# Reviewing a minibinder against a DUF309 domain protein

The site on this DUF309 domain-containing protein from Roseobacteraceae poses a problem of mixed chemistry. Its mostly helical surface sets basic and acidic side chains among aromatic rings, methionines and neutral amides, and a binder has to cover it without stranding polar groups away from water. The candidate here is a 94-residue minibinder.

Target sequence: MGVLVPPHAHVPGLNARHPEDWFDHIKASATDETPVQLLHQTEAWQAGLSYFHGGYFWECHEVLEAVWMHAPDPSPERTFVQSMIQLANARLKVRMGKPNAARRLCAMVDDLLGQCGAAETILGLRLSDTSAWVEATRVQINMLDNA

Starting binder: MDEELYKKYKEKFKGYDVVGEFIEFIALEFFEKNLPIKEIVEEIRKDYDDSPEISSKSKKIQKEILEALEDLKEFIIENEKEFKKFIEKNKKLN

Folding the sequences together gives this model.
Amino acid sequence: MGVLVPPHAHVPGLNARHPEDWFDHIKASATDETPVQLLHQTEAWQAGLSYFHGGYFWECHEVLEAVWMHAPDPSPERTFVQSMIQLANARLKVRMGKPNAARRLCAMVDDLLGQCGAAETILGLRLSDTSAWVEATRVQINMLDNA
Amino acid sequence: MDEELYKKYKEKFKGYDVVGEFIEFIALEFFEKNLPIKEIVEEIRKDYDDSPEISSKSKKIQKEILEALEDLKEFIIENEKEFKKFIEKNKKLN
């Protein structure tokens, strides 16, 4: 059974927002009772990663917020989920033609990843892979500036 | 910056630290660029008009968050010297 994909990737100002309850089932997969070590097994986390790689950046933010809200505060897991949310936001700003905002978001992601300490992996992802995605986003931003 | 005012705004938006995020964006931009605080704050405030953190909320909550950020923007601009001291102190503490 694959991840439910909404009918379009929402881009604020360019197309319609999804119905407010469209993601409720997915977001409900993360609860206060979900052990932090198992947050990466929730539908919300898996959908978030699928949406990110599929170009559904607004949707990635939406479902990962549920994971973030149920991660212990403070924890490296909560900080890492926040970094992924801000990376999706950076990619969204690129799509919206807003390179300065995207650049600020990339700086925030770098700061958040630095706060994760010496961890090599969190929630099944290598922090070095996430950093590489930030740098790929910076390449996209630079291409936008040169256009 | 008056840390009691920061805490007041943070408590208003329980479960979502939009105030802390706003201040951190301003601090990161300020330390990277030699620009007036007013210019930085105004640019970052505009970014929130179409931000997913806002658009994912009900219309009522969107209005409340954007009004609070507008108030916070004006407070920072009116208290620029104190705000600079606040973010510079926090940077040294790492």
């Amino acid at each position: 059974m694959g991840v439910l994909v909404p009918p379009h990737a929402h881009v604020p100002g360019l197309n319609a927002r999804h119905p407010e309850d469209w993601f409720d089932h997915i977001k409900a997969s993360a609860t206060d009772e979900t052990p932090v070590q198992l947050l990466h097994q929730t539908e919300a986390w898996q959908a978030g990663l699928s949406y990110f790689h599929g170009g559904y950046f607004w949707e990635c933010h939406e479902v990962l917020e549920a994971v973030w809200m149920h991660a212990p505060d403070p924890s490296p897991e909560r900080t890492f989920v926040q970094s992924m949310i801000q990376l999706a936001n950076a990619r969204l700003k690129v799509r919206m033609g807003k390179p300065n905002a995207a650049r600020r978001l990339c700086a925030m992601v770098d700061d958040l990843l630095g706060q994760c300490g010496a961890a090599e992996t969190i929630l099944g992802l290598r922090l070095s892979d996430t950093s590489a995605w930030v740098e790929a986003t910076r390449v996209q931003i630079n291409m936008l500036d040169n256009a | 910056m008056d840390e009691e005012l920061y805490k007041k705004y943070k408590e208003k938006f329980k479960g979502y630290d939009v105030v802390g995020e706003f201040i951190e964006f301003i601090a990161l931009e300020f330390f990277e660029k030699n620009l007036p605080i007013k210019e930085i704050v105004e640019e970052i405030r505009k970014d929130y008009d179409d931000s997913p953190e806002i658009s994912s909320k009900s219309k009522k909550i969107q209005k409340e968050i954007l009004e609070a950020l507008e108030d916070l923007k004006e407070f920072i601009i009116e208290n620029e010297k104190e705000f600079k001291k606040f973010i510079e102190k926090n940077k040294k503490l790492n």

All structures here are models, and every effect on binding is a prediction drawn from them. Each trial makes a mutation in the parent sequence, meaning the best design so far, and is compared with it.

## K57Q

Binder Lys57 sits in a loop and forms a salt bridge with target Glu65. Replacing it with glutamine is predicted to destabilize the complex, so lysine stays. The variant has no reliable modeled position on the target. A neutral amide probably cannot replace the attraction between opposite charges.

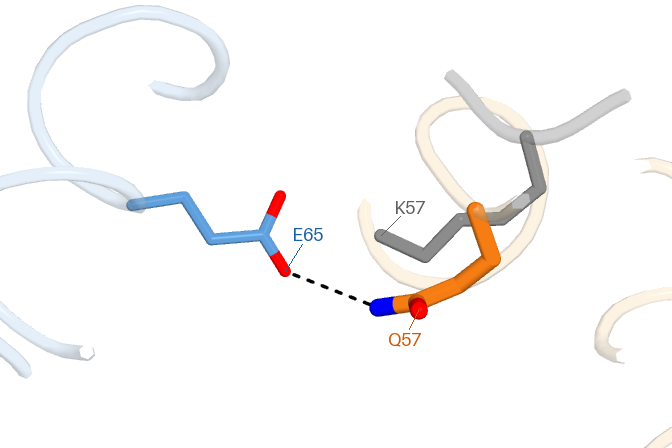
K57Q beside target Glu65, with the old side chain in gray, the new one in orange and the target in blue. The close-ups each come from a single predicted structure, whose polar contacts are dashed; the text follows the consensus of the predictions, so the two can differ.

## I44E

Ile44, in binder helix 3, rests against target Arg104. The glutamate variant is predicted to bind much more weakly and is dropped. Its placement is uncertain. Although an acid could pair with arginine, this position may need a hydrophobic group against the arginine's aliphatic stem.

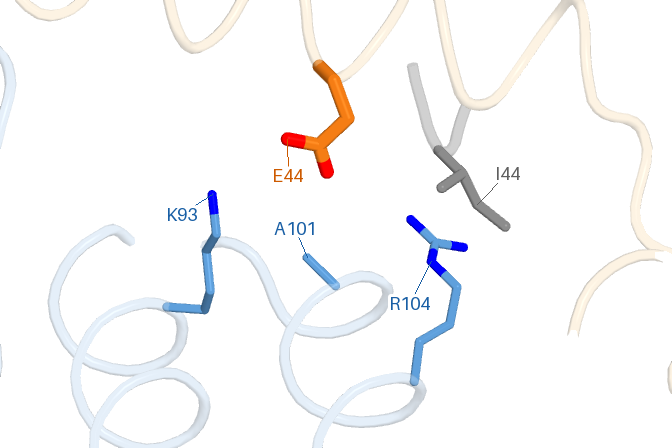
I44E overlaid on the parent pose, with target Lys93, Ala101 and Arg104.

## S58D

Binder Ser58 is a loop residue with no persistent target contact. Aspartate here is predicted to destabilize the complex greatly, and serine is retained. No dependable binding geometry emerges, and the contacts do not explain the loss.

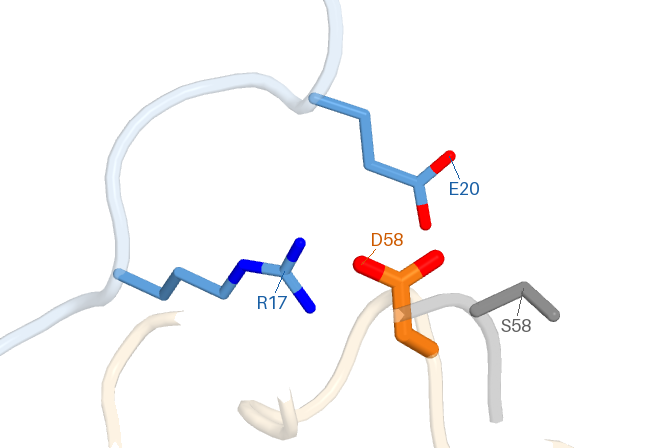
S58D overlaid on the parent pose, with target Arg17 and Glu20.

## E53L

Glu53, in binder helix 4, only grazes target His61, Gln86 and Asn89. Leucine leaves predicted binding about the same, and the parent sequence stands. Leu53 brushes target His61 and Glu65, while binder Tyr16 gains contact with target Trp68. Neither side chain at position 53 seems engaged enough to matter much.

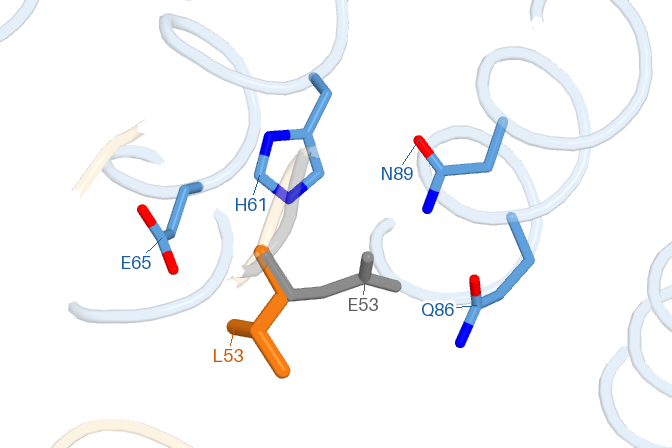
E53L among target His61, Glu65, Gln86 and Asn89.

## P52I

Pro52, also in binder helix 4, nestles against target Trp58, His61, Asn89 and Leu92. With isoleucine, the design is predicted to bind far more weakly, so proline remains. The variant cannot be placed reliably. Proline's compact ring likely fits this partly aromatic patch and sets the local backbone in a way a branched chain cannot.

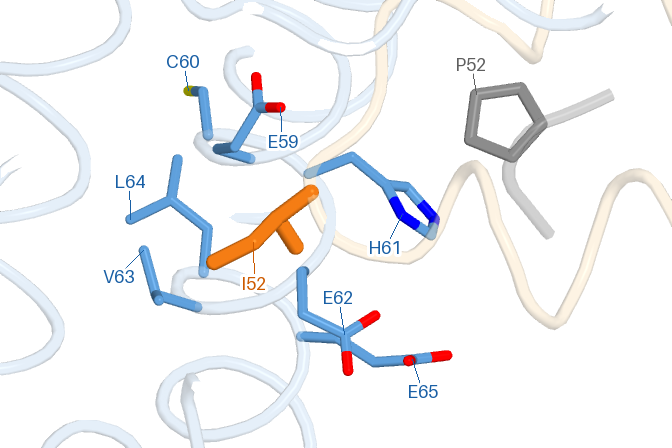
P52I overlaid on the parent pose, with target residues Glu59 through Glu65.

## E21G

From binder helix 2, Glu21 hydrogen-bonds to target Gln86. Mutation to glycine is predicted to destabilize the complex severely and is not kept. The bound arrangement is unresolved, but glycine has no side chain to accept that bond and may also loosen the helix.

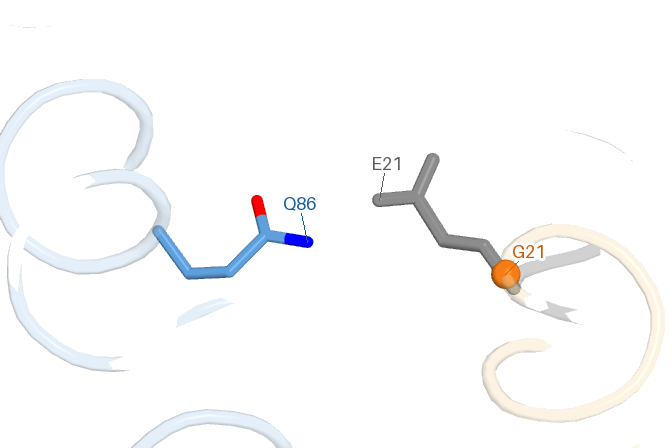
E21G overlaid on the parent pose, with target Gln86.

## E53D

This mutation shortens binder Glu53, which lightly touches target His61, Gln86 and Asn89. Predicted stability is essentially unchanged, and glutamate stays. Asp53 forms a hydrogen bond to target His61, which may do little more than repay the cost of displacing water.

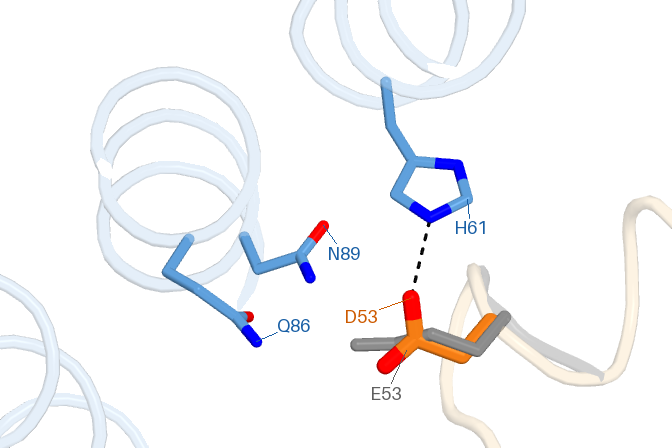
E53D with target His61, Gln86 and Asn89.

## E21D

The same shortening is applied to binder Glu21, the hydrogen-bond partner of target Gln86. The variant is predicted to bind more tightly and becomes the parent sequence. Asp21 bonds to target Gln82 as well as Gln86. Its shorter, less flexible side chain plausibly holds the carboxylate where both amides can reach it.

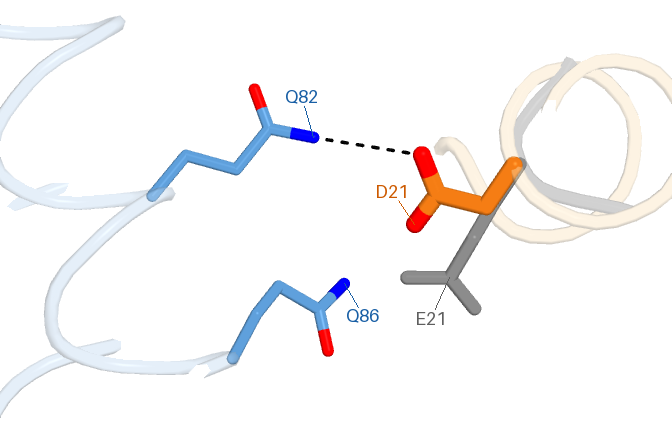
E21D with target Gln82 and Gln86.

## K57V

Valine replaces binder Lys57, the loop residue paired with target Glu65. The mutation is predicted to destabilize the complex sharply and is set aside. No trustworthy pose results. Like glutamine, valine removes the positive charge, and its short, branched, nonpolar shape may suit this loop even less.

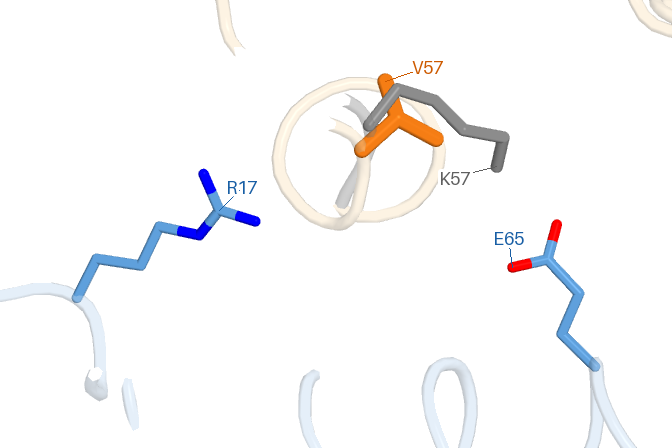
K57V overlaid on the parent pose, with target Arg17 and Glu65.

## D17M

Binder Asp17 lies in a loop, just skimming target Trp68. Methionine is predicted to stabilize the complex and is carried forward. Met17 lies against target Trp68, Gln82 and Ile85, probably burying nonpolar surface that a short, charged residue cannot. Elsewhere, binder Pro52 loses contact with target Asn89, and binder Glu53 comes near the like charge of target Glu65.

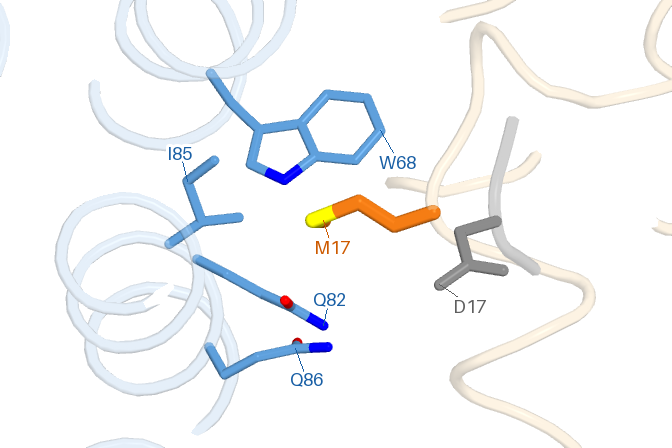
D17M with target Trp68, Gln82, Ile85 and Gln86.

## M17N

Asparagine replaces binder Met17, which covers target Trp68, Gln82 and Ile85. This design is predicted to bind more weakly, so methionine stays. Asn17 keeps only the Trp68 contact. Binder Pro52 and Glu53 pick up contacts with target Asn89, but these apparently do not offset the lost hydrophobic packing.

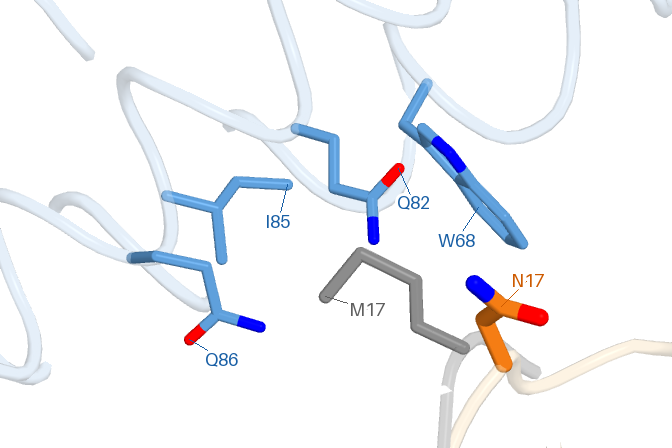
M17N with target Trp68, Gln82, Ile85 and Gln86.

## M17Q

Glutamine, closer to methionine in length, takes the place of binder Met17 against target Trp68, Gln82 and Ile85. It is predicted to destabilize the complex greatly and is not adopted. Gln17 reaches Trp68 and Gln82 but misses Ile85. Both amide variants suggest that nonpolar character matters here, though the contacts do not explain why glutamine fares worse than asparagine.

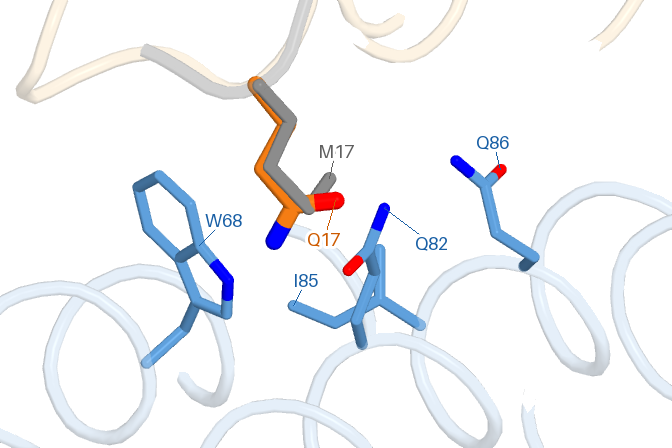
M17Q with target Trp68, Gln82, Ile85 and Gln86.

## E32L

Glu32, in binder helix 2, makes only glancing contact with target Ala107. The leucine variant is predicted to bind about as tightly, leaving the parent sequence in place. Leu32 is equally marginal, although binder Leu28 now meets Ala107 and binder Glu53 no longer sits close to target Glu65. Position 32 is probably too peripheral to contribute much.

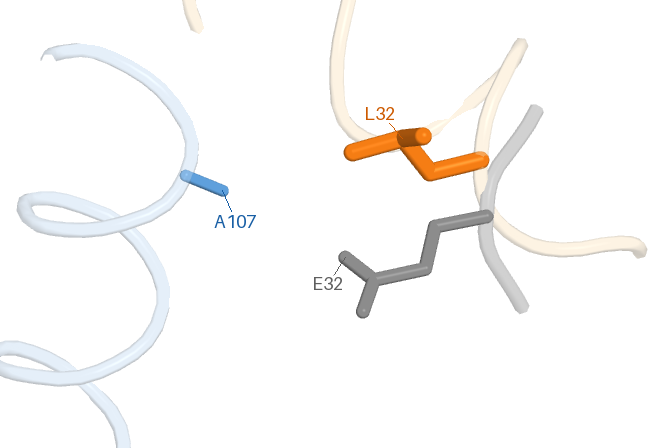
E32L beside target Ala107.

## E53P

In the current parent sequence, binder Glu53 hydrogen-bonds to target His61 and lies near target Glu65. Proline is predicted to destabilize the complex strongly and is discarded. Its contacts cannot be assigned reliably. Since leucine and aspartate are tolerated, the likely cause is the backbone: proline lacks an amide hydrogen and may distort helix 4 beside binder Pro52.

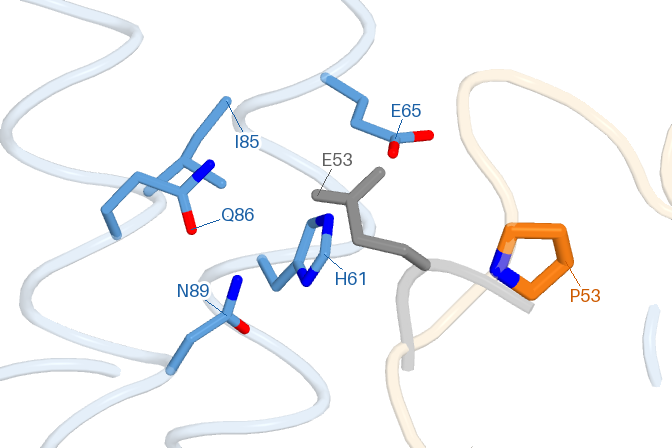
E53P with target His61, Glu65, Ile85, Gln86 and Asn89.

## D50N

Asp50, in binder helix 3, forms salt bridges with target Lys93 and Lys98 and leans on Met96. With asparagine, the binder is predicted to bind much more weakly, so aspartate is kept. The model settles on no clear arrangement. Because the side chains are nearly the same size, the missing charge is the likely cause.

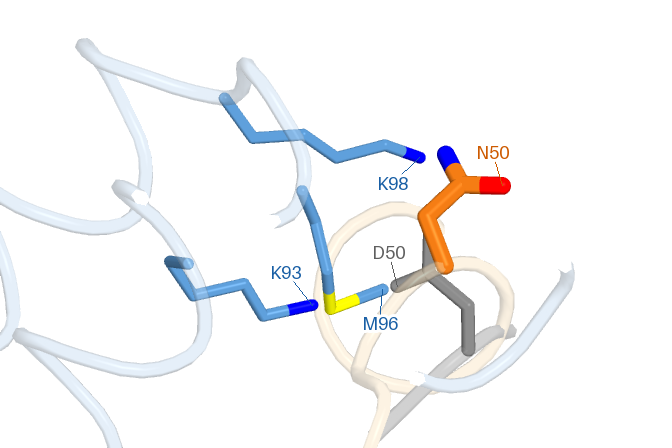
D50N overlaid on the parent pose, with target Lys93, Met96 and Lys98.

## S55E

Ser55, in binder helix 4, has a backbone hydrogen bond with target Arg17. Glutamate is predicted to stabilize the complex greatly and joins the parent sequence. Glu55 keeps that bond, hydrogen-bonds to target His10 and Trp58, and lies along target Pro12 and Arg17. Its length probably lets it link the target's loop to the helix bearing Trp58.

Other shifts may help too. Binder Met17 extends to target Gln86, binder Pro52 regains target Asn89, and binder Glu53 bonds to Asn89 while moving clear of target Glu65.

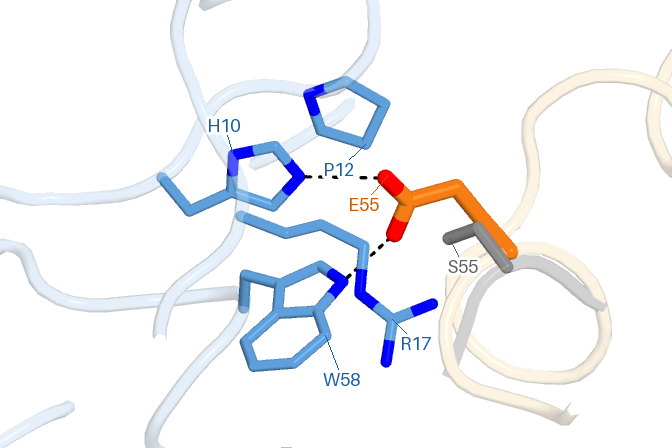
S55E with target His10, Pro12, Arg17 and Trp58.

## E21D+D17M+S55E

The best design in the series carries these three mutations. It is predicted to bind far more tightly than the starting binder, and its interface is modeled with confidence.

Final binder: MDEELYKKYKEKFKGYMVVGDFIEFIALEFFEKNLPIKEIVEEIRKDYDDSPEIESKSKKIQKEILEALEDLKEFIIENEKEFKKFIEKNKKLN

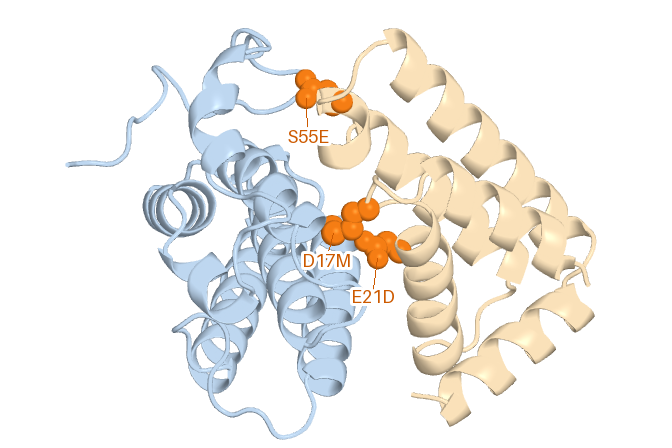
The whole complex, with the target in pale blue, the binder in pale orange and the side chains of E21D+D17M+S55E as orange spheres.

## What this target wants from a binder

The predictions favor matching each patch with its own chemistry. Binder position 17 does best with a flexible hydrophobic side chain against target Trp68 and Ile85. Position 21 favors a short acid facing target Gln82 and Gln86, while position 55 favors a long one reaching target His10 and Trp58.

They also favor keeping binder Asp50 by target Lys93 and Lys98, binder Lys57 opposite target Glu65, binder Pro52 against target Trp58 and His61, and binder Ile44 on target Arg104. In the model, binder Glu29 and Asp47 pair with that arginine, and binder Phe25 and Leu28 cover target Met108, though no trial tests these positions.

The changes to avoid, on these predictions, are neutralizing binder position 50 or 57, swapping Pro52 for isoleucine, and introducing a polar residue at 17, an acid at 44 or 58, glycine at 21 or proline at 53. Positions 32 and 53 accept the other substitutions tried without a clear predicted gain, so a new contact alone is weak evidence of a better design.